# Mutating a nanobody against a HEPN domain-containing protein

The target is a HEPN domain-containing protein from Candidatus Falkowbacteria.

Target sequence: MKTTKQQEINFLQIRSFLESVERRLKKAEQILKVDEQSGFQAAYEAMIRASLGFMLSFGRRPRSTVGHHKIIIEFVGQKFGNKYVSLIGSFDEMRKKRNKAIYEPFGTIGEKEAADAIKTAKEFIGIVYNHIRDKDRQPTLKI

Starting nanobody, numbered sequentially rather than by an antibody scheme: EVQLVESGGGLVQAGGSLRLSCVASGIIDSISLMAWYRQPPGNERDWVATIHRSRANYADSVKGRFTVSRDNAKNTLYLQMNSLEPEDTATYYCWDFANKIWGQGTLVTVSS

All structures and outcomes here are computed rather than measured, with each effect drawn from a comparison of predicted interfaces.

## Trial 1

Can you tell me whether the binder mutation H52D improves or worsens predicted binding?

Prediction: It worsens it greatly. In the starting design, H52 in CDR2 rests against target residues S86, L87 and T120 and hydrogen-bonds to S90 and T120. The variant has no reliable pose, so its contacts are unknown. Aspartate is shorter and negatively charged, and it probably cannot replace a ring that both fills this space and bonds to nearby hydroxyls. The starting design remains the baseline.

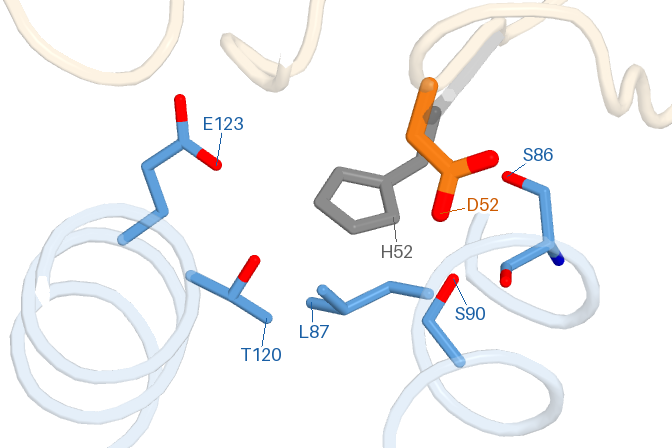
H52D is laid onto the starting pose, with the old side chain gray, the new one orange and target residues S86, L87, S90, T120 and E123 blue. Throughout, dashed lines are the polar contacts of just the one model drawn; a bond that most other predictions lack is treated as absent in the text.

## Trial 2

Is the S32I variant predicted to be an improvement on the baseline?

Prediction: Yes, an improvement. S32 in CDR1 only grazes the target's K119 and E123, whereas isoleucine lies against D116 and K119. Charged residues also have carbon-rich stretches, and the larger nonpolar side chain plausibly covers these better. Elsewhere, binder N57 settles against target S86, and a backbone hydrogen bond to target E123 passes from binder L33 to A98. S32I joins the baseline.

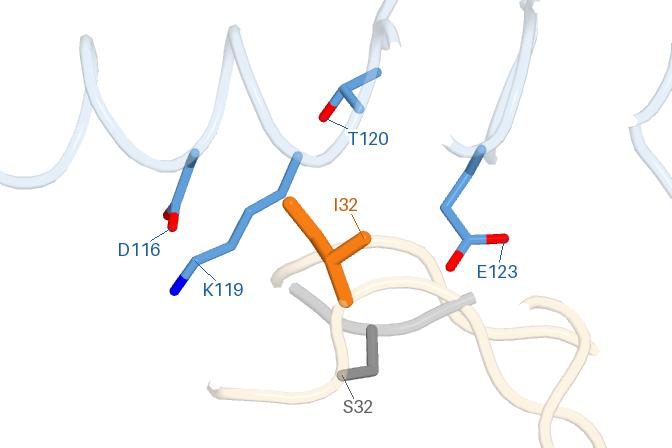
S32I is shown with target residues D116, K119, T120 and E123.

## Trial 3

Does S30Y/N57F weaken or strengthen the binder's modelled association with the target?

Prediction: It weakens it sharply, leaving no dependable pose. S30 in CDR1 makes little contact with target K119. N57 in CDR2 does much more, touching the target's V85 and S86 and hydrogen-bonding to S86 and to the backbones of N82 and S86. Phenylalanine cannot form those bonds, which is a likely cause, though the tyrosine may also contribute. Neither mutation is kept.

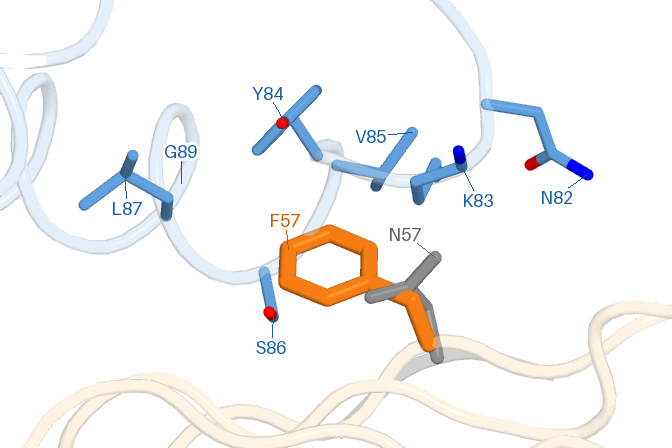
N57F is overlaid on the baseline pose near target residues N82, K83, V85 and S86.

## Trial 4

Gain, loss or no change in predicted binding from S30L/R53D?

Prediction: A large loss. While binder S30 merely brushes target K119, R53 in CDR2 lies against target D116 and forms a salt bridge with it. An aspartate there could turn that attraction into repulsion. The variant cannot be placed with confidence, however, and the effect of the leucine is not separated out. The baseline stands.

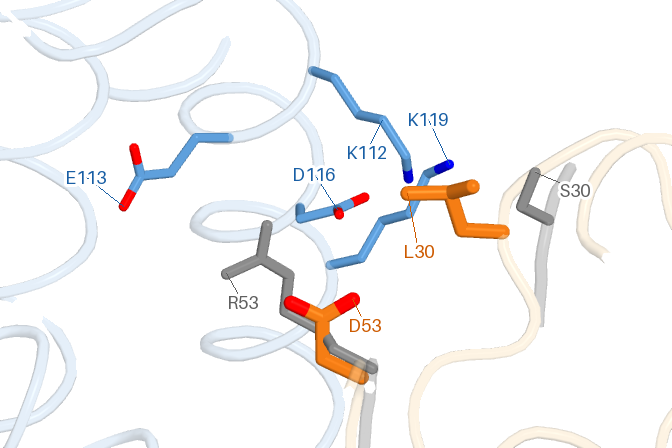
S30L/R53D is laid onto the baseline pose beside target residues K112, E113, D116 and K119.

## Trial 5

Would you say R53Q/K100N raises predicted binding?

Prediction: It doesn't; it lowers it substantially. Glutamine gives up the R53 salt bridge and only skims the target's S90, D116 and T120. In CDR3, K100 has a faint contact with target N130, and asparagine has no lasting partner.

Binder F97 gains contact with target E123 and I127, but binder I32, L33 and H52 lose their packing against D116, L87 and S90, respectively. The missing salt bridge is a plausible cause, although the two mutations are not tested apart. Both are dropped.

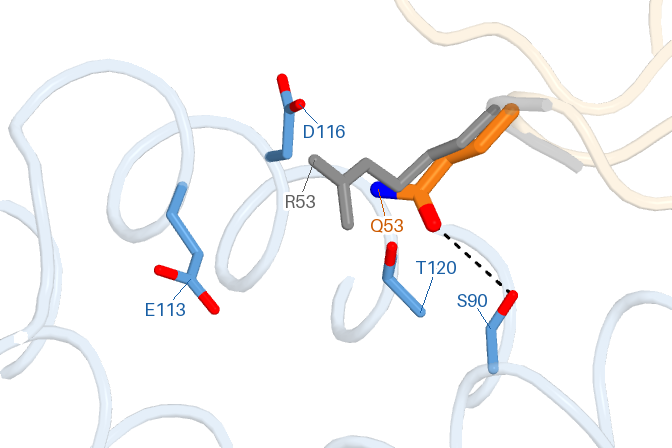
R53Q appears with target residues S90, E113, D116 and T120.

## Trial 6

Can you tell me whether R55Y/F97P improves or worsens computed binding?

Prediction: It worsens it. R55 in CDR2 lies along the target's S86 and G89, while tyrosine hardly reaches S86 and S90. F97 in CDR3 sits against target K83 and Y84, and proline keeps Y84 but trades K83 for I127.

CDR1 gains contact with target K119 and backbone hydrogen bonds to E123. Meanwhile, binder W47 and H52 lose packing against target N82 and S90, and binder N57 loses its bond to the S86 backbone. These losses appear to outweigh the gains, and the baseline is unchanged.

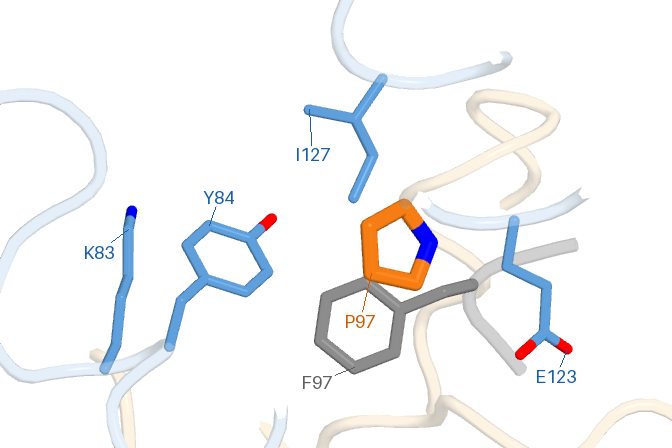
F97P is shown among target residues K83, Y84, E123 and I127.

## Trial 7

Would you let me know whether R55T/F97K is predicted to improve on the baseline?

Prediction: No, it is a long step backward, with no trustworthy pose. Threonine may be too short to reach target S86 and G89 as R55 does. Lysine removes the ring that F97 lays against target K83 and Y84, and it could bring a positive charge near K83. Either mutation might be responsible, and neither is carried forward.

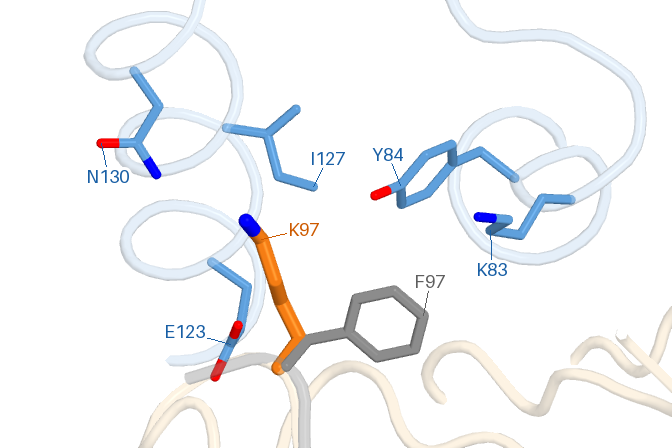
F97K is superimposed on the baseline pose with target residues K83, Y84, E123, I127 and N130.

## Trial 8

Does F97R alone weaken or strengthen the predicted association?

Prediction: It weakens it severely. This time the loss belongs to binder position 97. No reliable pose emerges, but a flexible, positive arginine seems a poor substitute for a nonpolar ring beside the target's Y84 and positively charged K83. The baseline keeps F97.

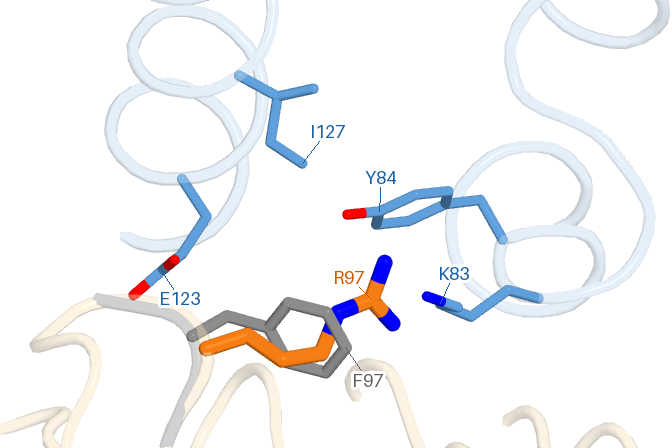
F97R is laid onto the baseline pose next to target residues K83, Y84, E123 and I127.

## Trial 9

Gain, loss or no change in modelled binding from F97V?

Prediction: A large loss. Valine loses the packing against target K83 and scarcely meets Y84. Binder N57 no longer nestles against target S86, and binder A98 exchanges its backbone hydrogen bond to target E123 for simple contact. Since valine is nonpolar too, position 97 seems to need the size and flat shape of the ring as well. F97 stays.

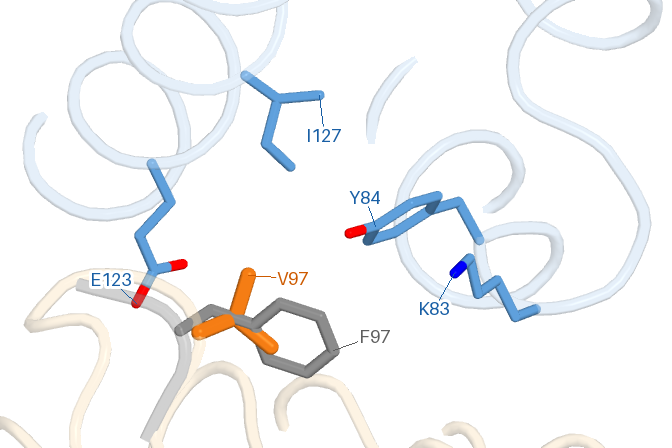
F97V is drawn with target residues K83, Y84, E123 and I127.

## Trial 10

Would you say S30F/I32L raises predicted binding?

Prediction: It does. Where binder S30 only grazes target K119, phenylalanine rests against K122 and E123. Leucine preserves the contacts of I32 with target D116 and K119, and the backbones of binder L32 and L33 both gain hydrogen bonds to E123. Binder A98 loses its bond to that glutamate, and N57 loses its packing against target S86.

CDR1 seems to fit the target helix better, though this trial cannot divide the credit. Both mutations enter the baseline.

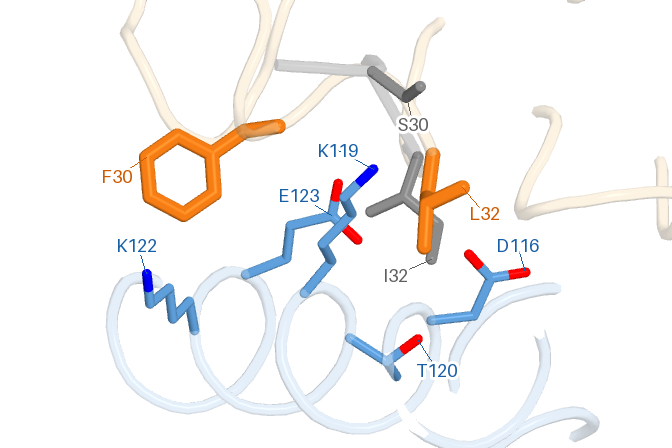
S30F/I32L is shown with target residues D116, K119, T120, K122 and E123.

## Trial 11

Can you tell me whether F30V improves or worsens expected binding?

Prediction: Neither; it looks neutral. Valine gives up the ring's contacts with target K122 and E123 and only brushes K119, while binder D29 comes to rest against K119. The ring therefore appears dispensable. This hints that L32 matters in the previous gain, but the new D29 contact could also be compensating. The baseline retains F30.

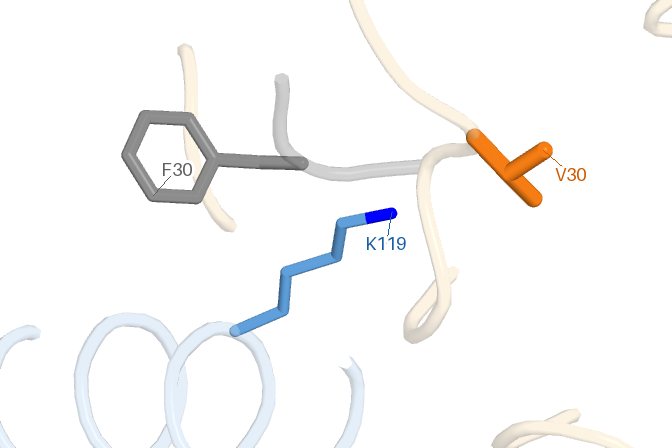
F30V is shown near target K119, with the earlier binder laid onto the new pose.

## Trial 12

Is the L32R/T50V variant predicted to be an improvement on the baseline?

Prediction: No, it is a major step backward, and its pose is uncertain. Framework residue T50 hydrogen-bonds to the backbone of target K83, and valine has a similar shape but lacks the necessary hydroxyl. Binder L32 lies against target D116 and K119, where arginine might be drawn to the first but repelled by the second. Either change could do the damage, and both are discarded.

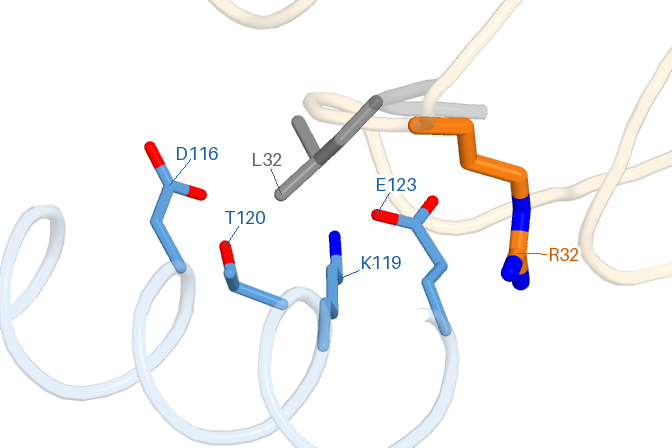
L32R is overlaid on the baseline pose beside target residues D116, K119, T120 and E123.

## Trial 13

Does R53Y weaken or strengthen the computed association with the target?

Prediction: It weakens it greatly, and no convincing pose is found. Binder R53 sits near the like-charged target K112, but any relief from removing that repulsion seems small beside the cost of losing the D116 salt bridge. This single mutation supports what the paired trials with aspartate and glutamine suggest: position 53 favors a long, positive side chain. R53 remains.

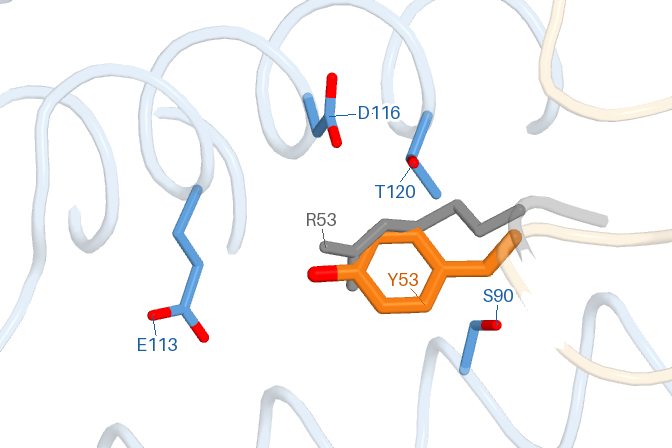
R53Y is placed on the baseline pose with target residues S90, E113, D116 and T120.

## Trial 14

Gain, loss or no change in predicted binding from L32N/K100Y?

Prediction: A large loss. Asparagine keeps the backbone bond to target E123 and adds hydrogen bonds to T120 and the D116 backbone. Tyrosine removes the positive charge of K100 near target R133 and both touches and hydrogen-bonds to N130.

These new contacts do not explain the result. The cost may lie in lost packing, both of binder L32 against target D116 and K119 and of binder F30 against K122. Polar groups must shed water to pair up, so extra hydrogen bonds need not repay that cost. Neither mutation is kept.

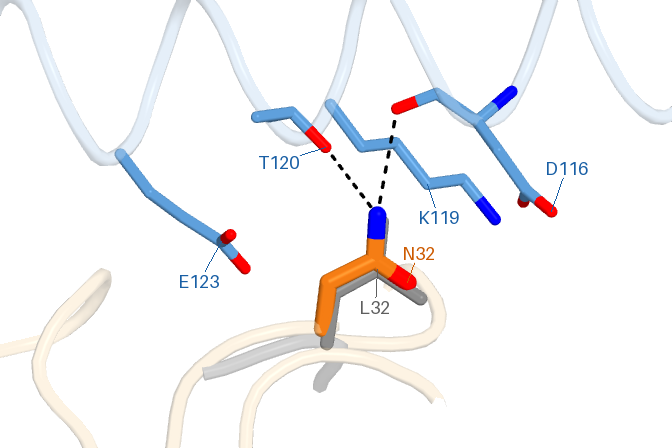
L32N appears with target residues D116, K119, T120 and E123.

## Trial 15

Would you say H52Y/N57I raises modelled binding?

Prediction: It doesn't; it lowers it steeply, leaving no reliable pose. In the baseline, H52 fits among the target's S86, L87, S90 and T120 and hydrogen-bonds to S90, T120 and E123. Tyrosine may be too long for that space. Isoleucine cannot reproduce the bonds from N57 to target S86 and the N82 and S86 backbones. The share of each mutation is unknown, and the baseline holds.

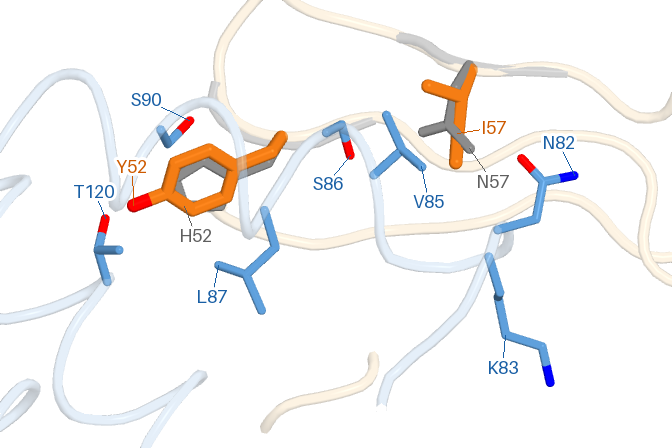
H52Y/N57I is laid onto the baseline pose among target residues N82, V85, S86, L87, S90 and T120.

## What does this target want from a binder?

The best design carries S30F/S32L relative to the start, with position 32 passing through isoleucine. Its modelled interface is confident, and it is predicted to bind far better than the starting nanobody.

Final sequence: EVQLVESGGGLVQAGGSLRLSCVASGIIDFILLMAWYRQPPGNERDWVATIHRSRANYADSVKGRFTVSRDNAKNTLYLQMNSLEPEDTATYYCWDFANKIWGQGTLVTVSS

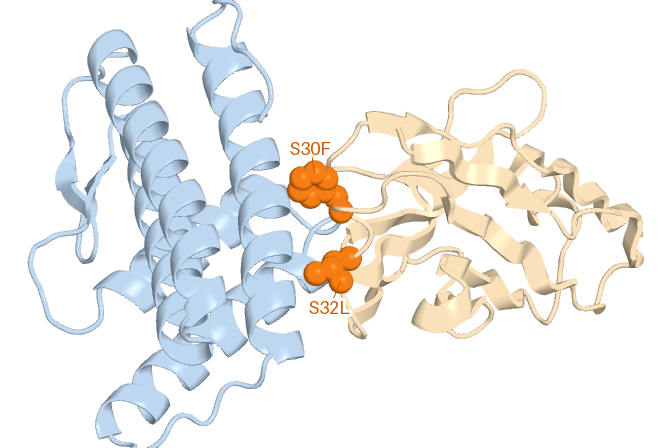
The final complex shows the target in pale blue and the binder in pale orange, with the S30F/S32L side chains as orange spheres.

The predictions favor a nonpolar side chain such as leucine or isoleucine at binder position 32, covering target D116 and K119. In the best design, the CDR1 backbone also bonds to target E123. Position 30 is more forgiving, accepting phenylalanine or valine about equally.

Single mutations point to three binder residues worth preserving. H52 supplies a compact hydrogen-bonding ring by target S90 and T120, R53 a positive partner for D116, and F97 an aromatic face against K83 and Y84. Paired mutations suggest, less firmly, keeping the binder's T50 and N57 for their bonds to the target backbone and R55 for its reach along S86 and G89. Framework residues Y37 and W47 also contact target K83 but are untested.

The predictions disfavor aspartate at position 52, removal of the positive charge at 53, and small or positive side chains at 97. More tentatively, they also argue against polar residues at 32 and nonpolar ones at 50 and 57.